Designing a nanobody against an MD-2-related lipid-recognition protein

The target is an MD-2-related lipid-recognition domain-containing protein from Drosophilinae.

Target sequence: MGGCGKILGLLSLLGLLQLARQHCYTMKLVGISSWDTPAYRLKMNMFLKNNSLSSVTTVHQDVAIPLWHLVLLQHPRKRGSGPAPSRVELPRILYNSTTKTCDFWKYIRHVSAWNNVAKLMLSKNASNMSLACPLKAGVYVMNRIQVPPDTALLKFMYHPNTIYSLEGTVYALNPKDKVSKKVLCHYEVNATIFKSC

Starting nanobody, numbered sequentially like the target: QVQLVESGGGLVQAGGTLKLSCAASGSVFGINEMAWYRQAPGKQRELVASIFSDGTPLYADSVKGRFTISKDNAENTLYLRMNSLKPEDTAVYYCKATRPTRRGQLDYWGQGTQVTVSS

Every structure and outcome here is a computed prediction, with no binding measured in the laboratory.

1. What happens with D54N+Y59F, both in the binder's CDR2? The design ranks much worse than the start, which stays in place. D54 originally lies against target N96, S97 and T98 and hydrogen-bonds to T98, including its backbone, while Y59 only grazes the target's D177–V179 loop. The variant cannot be placed reliably. Replacing aspartate's charged carboxylate with an amide may upset those bonds, but this pair cannot establish which change is responsible.

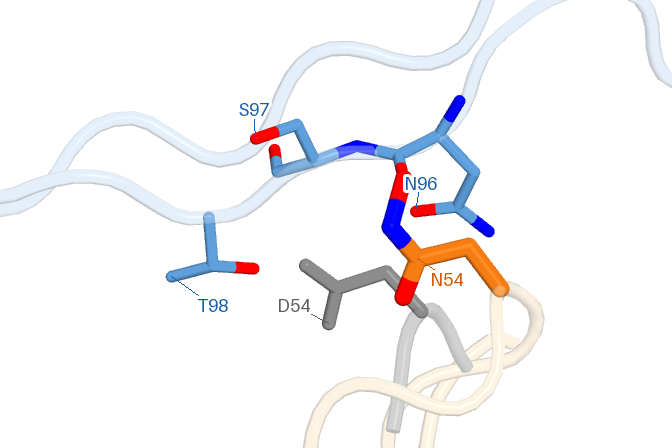
D54N beside target N96, S97 and T98, with the old side chain in gray, the new one in orange and target residues in blue. Only one of the repeated predictions is pictured each time, with dashes for its possible hydrogen bonds; some don't hold up in repeat predictions, and the text doesn't count them.

2. How does S53T, also in CDR2, fare? The modelled interface deteriorates sharply. S53 hydrogen-bonds to target H69 and N96, and also reaches N96 through its own backbone. Threonine keeps a bond to N96 but loses the H69 and backbone bonds, and a new bond from binder S50 to target K181 does not compensate. The added methyl group probably fits poorly here.

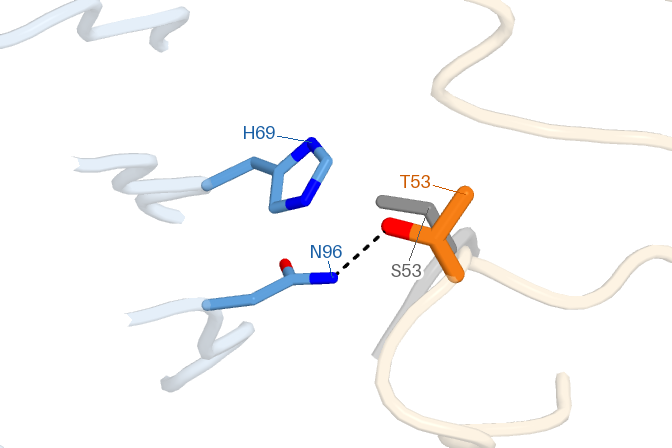
S53T with target H69 and N96.

3. What about V28T+T56V, in CDR1 and CDR2? The pair is superior by the score and becomes the best design so far. Binder position 28 has no lasting target contact with either residue, and position 56 rests against target T98 both before and after. One change adds a hydroxyl and the other removes one, but the contacts neither explain the gain nor assign it to either.

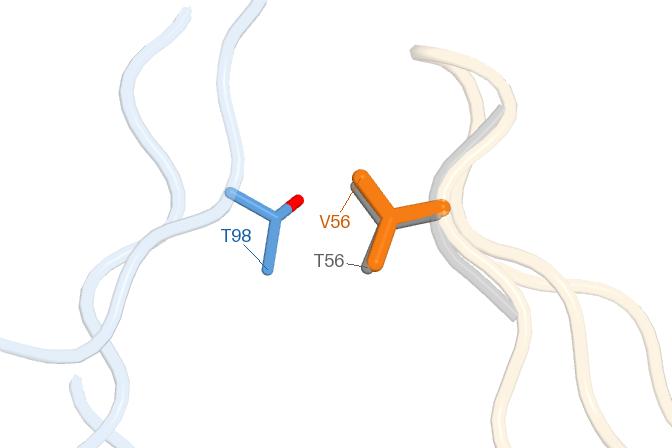
T56V next to target T98.

4. What follows from N32W+F52L, in CDR1 and CDR2? The design ranks worse and is set aside. Binder N32 hydrogen-bonds to target H69 and Y171, whereas tryptophan finds no stable partner. F52 meets target L67, H69, T98, Y171 and K181, of which leucine retains only T98. The binder also shifts, pulling F29 off target L73, L90 and P91. New contacts, from binder G30 to target N96, I31 to I93 and R99 to E167, apparently cannot make up for these losses.

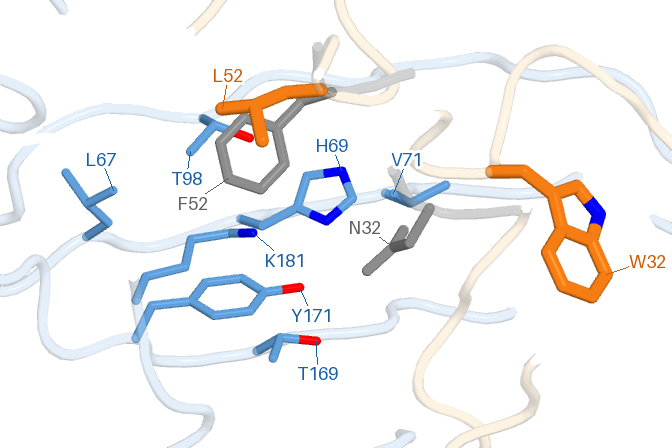
F52L and N32W among target L67, H69, V71, T98, T169, Y171 and K181.

5. How does CDR1 respond to F29Y+N32L? The pair is predicted to be very harmful, and the model no longer settles on a binding position. Binder F29 normally sits in a hydrophobic patch of target L73, L90, P91 and I93, where tyrosine's hydroxyl may be unwelcome. Leucine's side chain, meanwhile, cannot make N32's hydrogen bonds to target H69 and Y171. Either change could account for the result.

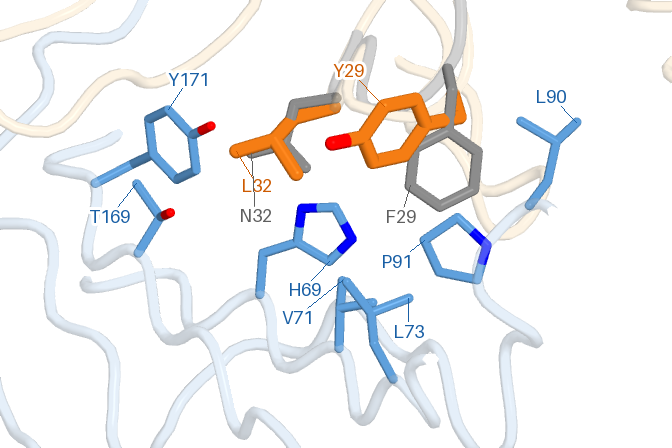
F29Y and N32L with target H69, V71, L73, L90, P91, T169 and Y171.

6. And F29Y+L58W, pairing that CDR1 change with one in CDR2? This design is greatly inferior by the score, with no dependable placement on the target. Binder L58 normally lies against target V179 and K181, where tryptophan may be too bulky. Sharing F29Y with the previous trial casts suspicion on the tyrosine, though neither trial isolates it.

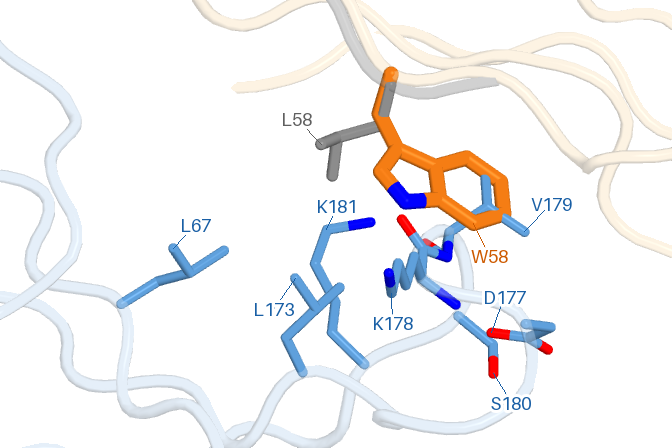
L58W, with the variant laid onto the earlier design's pose, near target L67, L173, D177, K178, V179, S180 and K181.

7. What does F52M do alone? It is predicted to be tolerated, with no gain, so phenylalanine stays. Methionine keeps the contacts with target H69, T98 and Y171 but gives up L67 and K181, and binder L58 also loses touch with K181. A flexible hydrophobic chain seems able to cover enough of this surface without an aromatic ring.

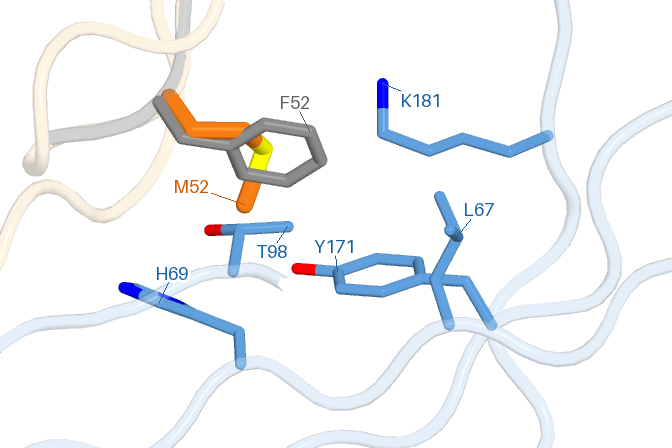
F52M with target L67, H69, T98, Y171 and K181.

8. Moving to CDR3, what is the effect of P100V? The modelled interface improves, and this becomes the best design so far. Proline contacts only target H186, while valine reaches W35 and T169 as well. Binder N32 loses its hydrogen bond to target Y171, and binder Q105 its contact with W35. Valine's branched, nonpolar side chain probably covers these target strands well enough to outweigh both losses, and removing proline's backbone constraint may also help.

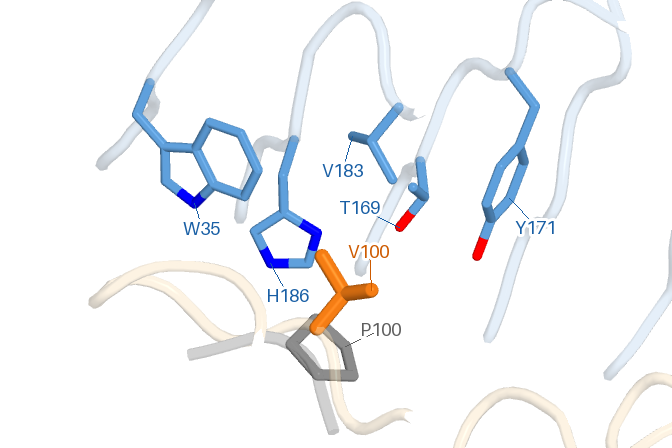
P100V among target W35, T169, Y171, V183 and H186.

9. What comes of G104D, further along CDR3? It is predicted to be harmless but brings no advance and is not kept. Glycine and aspartate alike only brush target W35, so the new charge seems to have little to interact with.

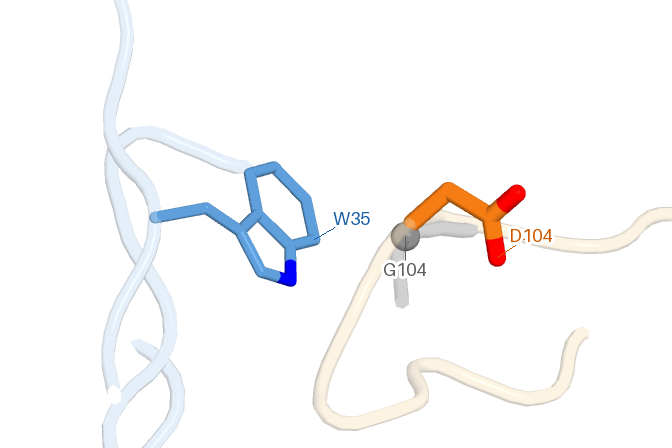
G104D near target W35.

10. How does V56T+T101S, in CDR2 and CDR3, compare? It ranks about level, leaving the best design so far unchanged. Threonine at binder position 56 makes only faint contact with target T98. S101 preserves T101's hydrogen bond to target W35, which makes sense because that bond comes from the binder's backbone and does not use the missing methyl group.

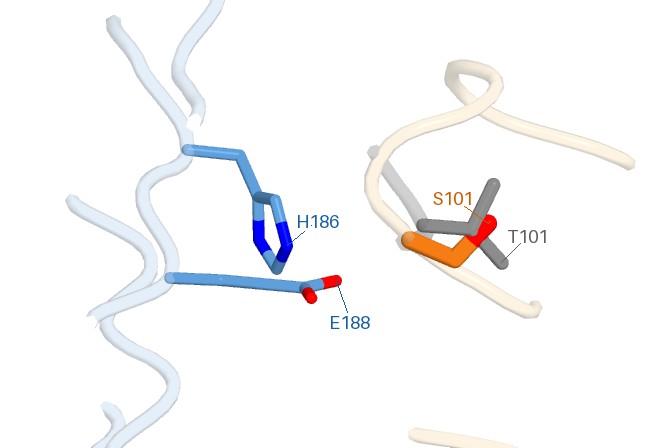
T101S with target H186 and E188.

11. What happens when Y59F is tried by itself? The modelled interface holds steady, and tyrosine stays. Either ring only skims target D177, K178 and V179, so the hydroxyl appears dispensable. This points to D54N as the likely cause of the drop in trial 1, although the surrounding design now differs.

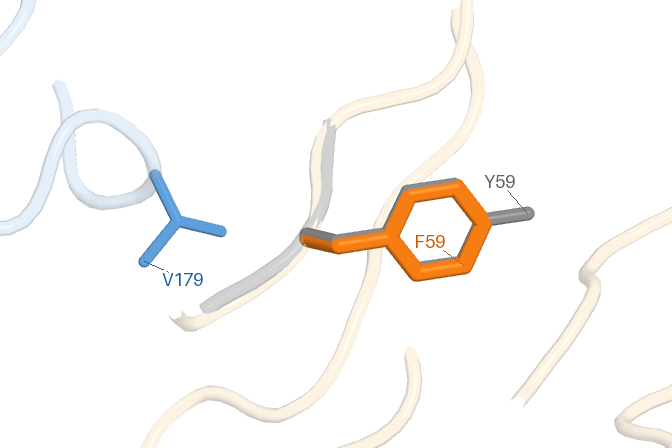
Y59F beside target V179.

12. What is the outcome of S53A+D54K in CDR2? The pair is predicted to be severely damaging, and the binder's position becomes uncertain. Alanine lacks the hydroxyl that serine offers to target H69 and N96. Lysine puts a long, positive side chain where a short, negative one bonds to target T98. Both plausibly disrupt this polar cluster, but their effects cannot be separated.

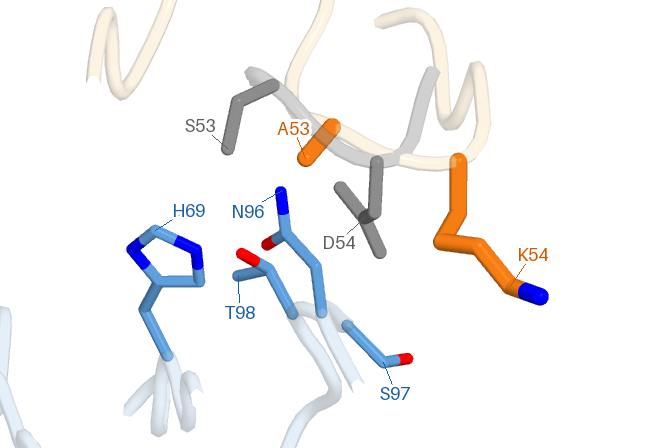
D54K and S53A with target H69, N96, S97 and T98.

13. How does S53N perform? It is inferior by the score, so serine stays. Asparagine retains the hydrogen bonds to target H69 and N96, including the one from the binder's backbone, while binder V56 slips off target T98. The contacts do not fully explain the decline, but together with S53T it suggests that this site has little room for anything larger than serine.

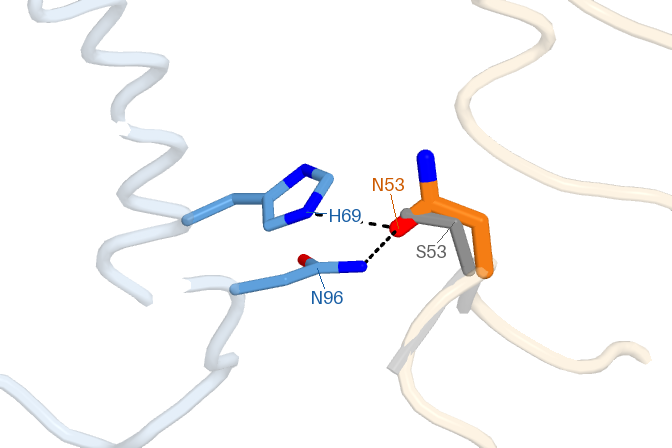
S53N with target H69 and N96.

14. What does R103F do in CDR3? The ranking hardly moves, and the change is not adopted. Both arginine and phenylalanine have only glancing contact with target W35. Exchanging a charge for an aromatic ring probably matters little this far toward the edge of the interface.

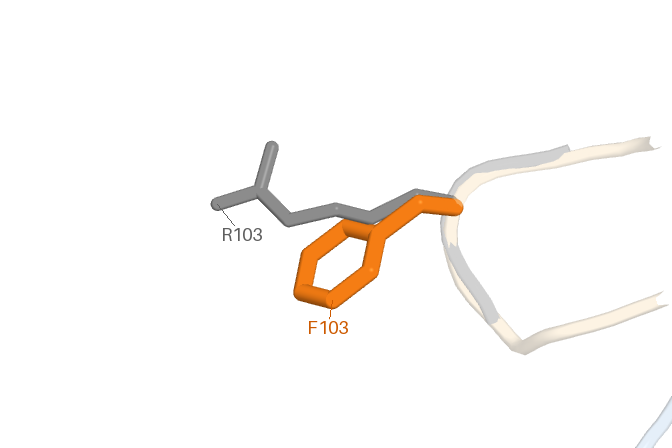
R103F, with no target residue close enough to be drawn.

15. What about F52M+V100I, in CDR2 and CDR3? The combination is predicted to be tolerated but does not displace the best design so far. Methionine trades target L67 and K181 for H69 while keeping T98 and Y171, and binder S50 and L58 also let go of K181. Isoleucine holds target W35 and H186 but not T169. Both positions seem to allow some variation among hydrophobic side chains.

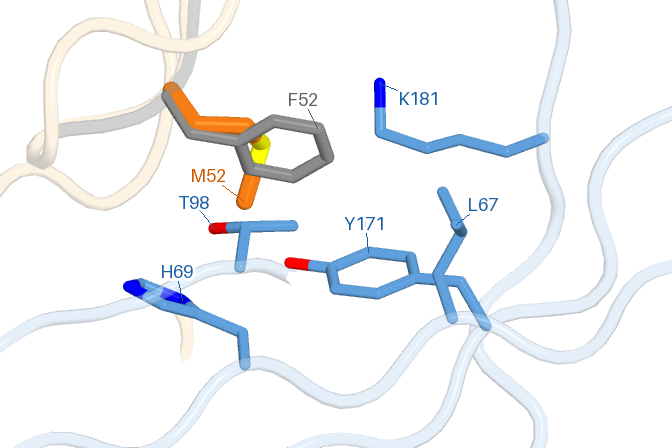
F52M amid target L67, H69, T98, Y171 and K181.

16. What happens with Y59T in CDR2? The design is neither superior nor inferior by the score and is not carried forward. Tyrosine's light contact with target D177–V179 shrinks to a light contact with V179 alone, suggesting that the ring contributes little.

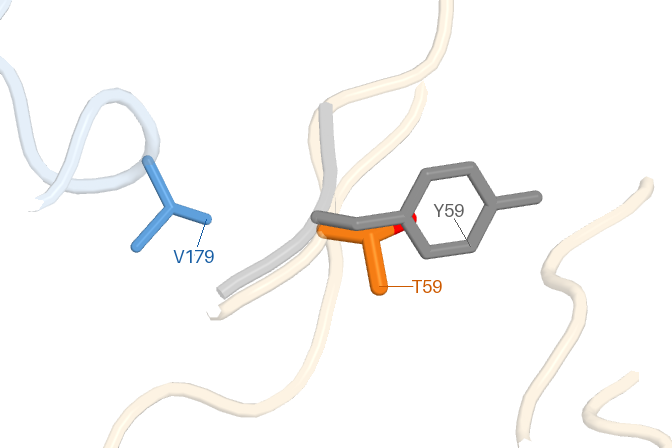
Y59T beside target V179.

17. What does V56T do on its own? This return to the starting residue is predicted to be harmless, though valine is retained. Contact with target T98 becomes marginal at no evident cost. That hints that V28T mattered in trial 3, but V28T is never tested alone, and P100V has been added since.

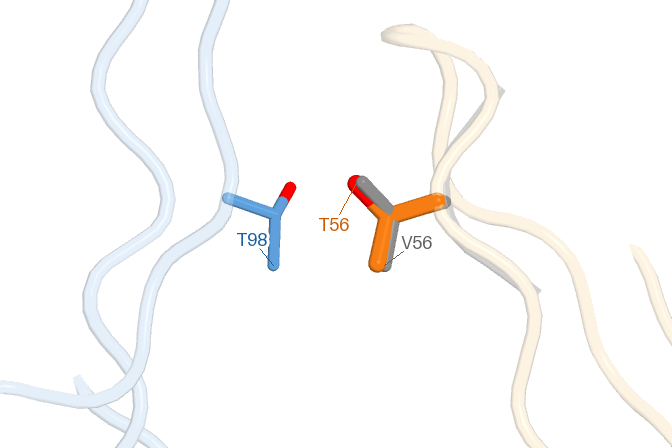
V56T next to target T98.

18. How does D54Q fare in CDR2? It ranks much worse, and aspartate stays. Glutamine loses the hydrogen bonds to target T98 and the contact with S97, and only grazes N96. Binder S53 also loses its bond to target H69, while binder V56 and L58 come away from target T98 and K181, respectively. The short carboxylate of D54 appears to hold much of CDR2 in position.

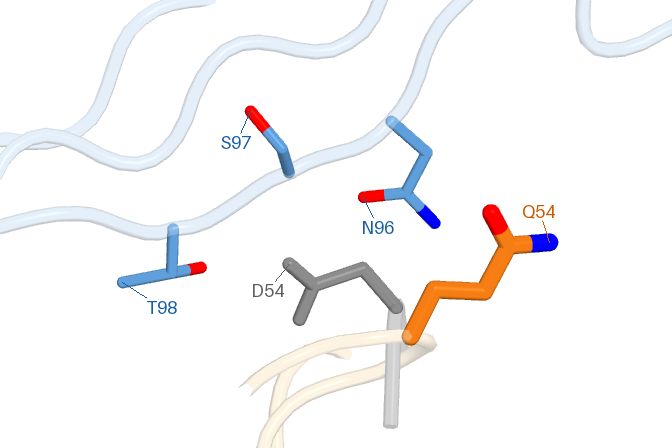
D54Q with target N96, S97 and T98.

The best design overall comes from trial 8 and carries V28T+T56V+P100V. It ranks much better than the start, and its interface is predicted with confidence.

Final sequence: QVQLVESGGGLVQAGGTLKLSCAASGSTFGINEMAWYRQAPGKQRELVASIFSDGVPLYADSVKGRFTISKDNAENTLYLRMNSLKPEDTAVYYCKATRVTRRGQLDYWGQGTQVTVSS

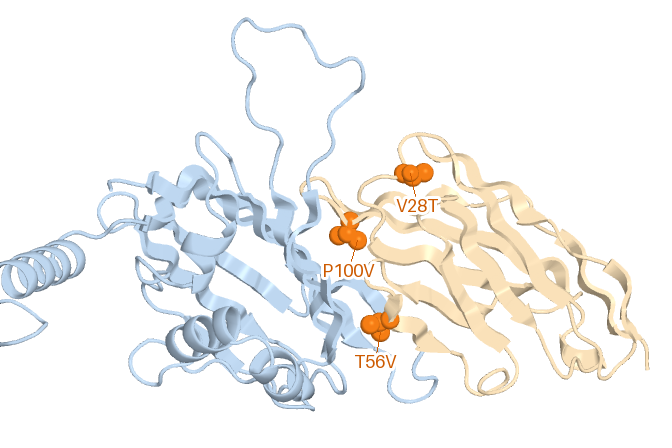
The final complex, with the target in pale blue, the binder in pale orange and side chains that differ from the start as orange spheres.

Against this target, the predictions favor a small serine at binder position 53 to bond with target H69 and N96, and aspartate at 54 to bond with target T98. They favor phenylalanine or methionine at 52, against target T98 and Y171, and a branched hydrophobic residue at 100, valine or isoleucine, against target W35 and H186.

The best model also keeps binder F29 on target L90, P91 and I93, N32 on target H69, and L58 on target V179 and K181, although these positions are only changed in pairs. Binder L47 meets target V179, and binder S50 hydrogen-bonds to target K181. Salt bridges join binder E33 to target K181 and binder R102 to target E188, but none of these residues is varied, so their importance is untested.

Binder positions 56, 59, 101, 103 and 104 accept the alternatives tried with little predicted effect. The predictions argue most clearly against enlarging S53 or replacing D54, and more tentatively against tyrosine at 29, large hydrophobic residues at 32, leucine at 52 and tryptophan at 58.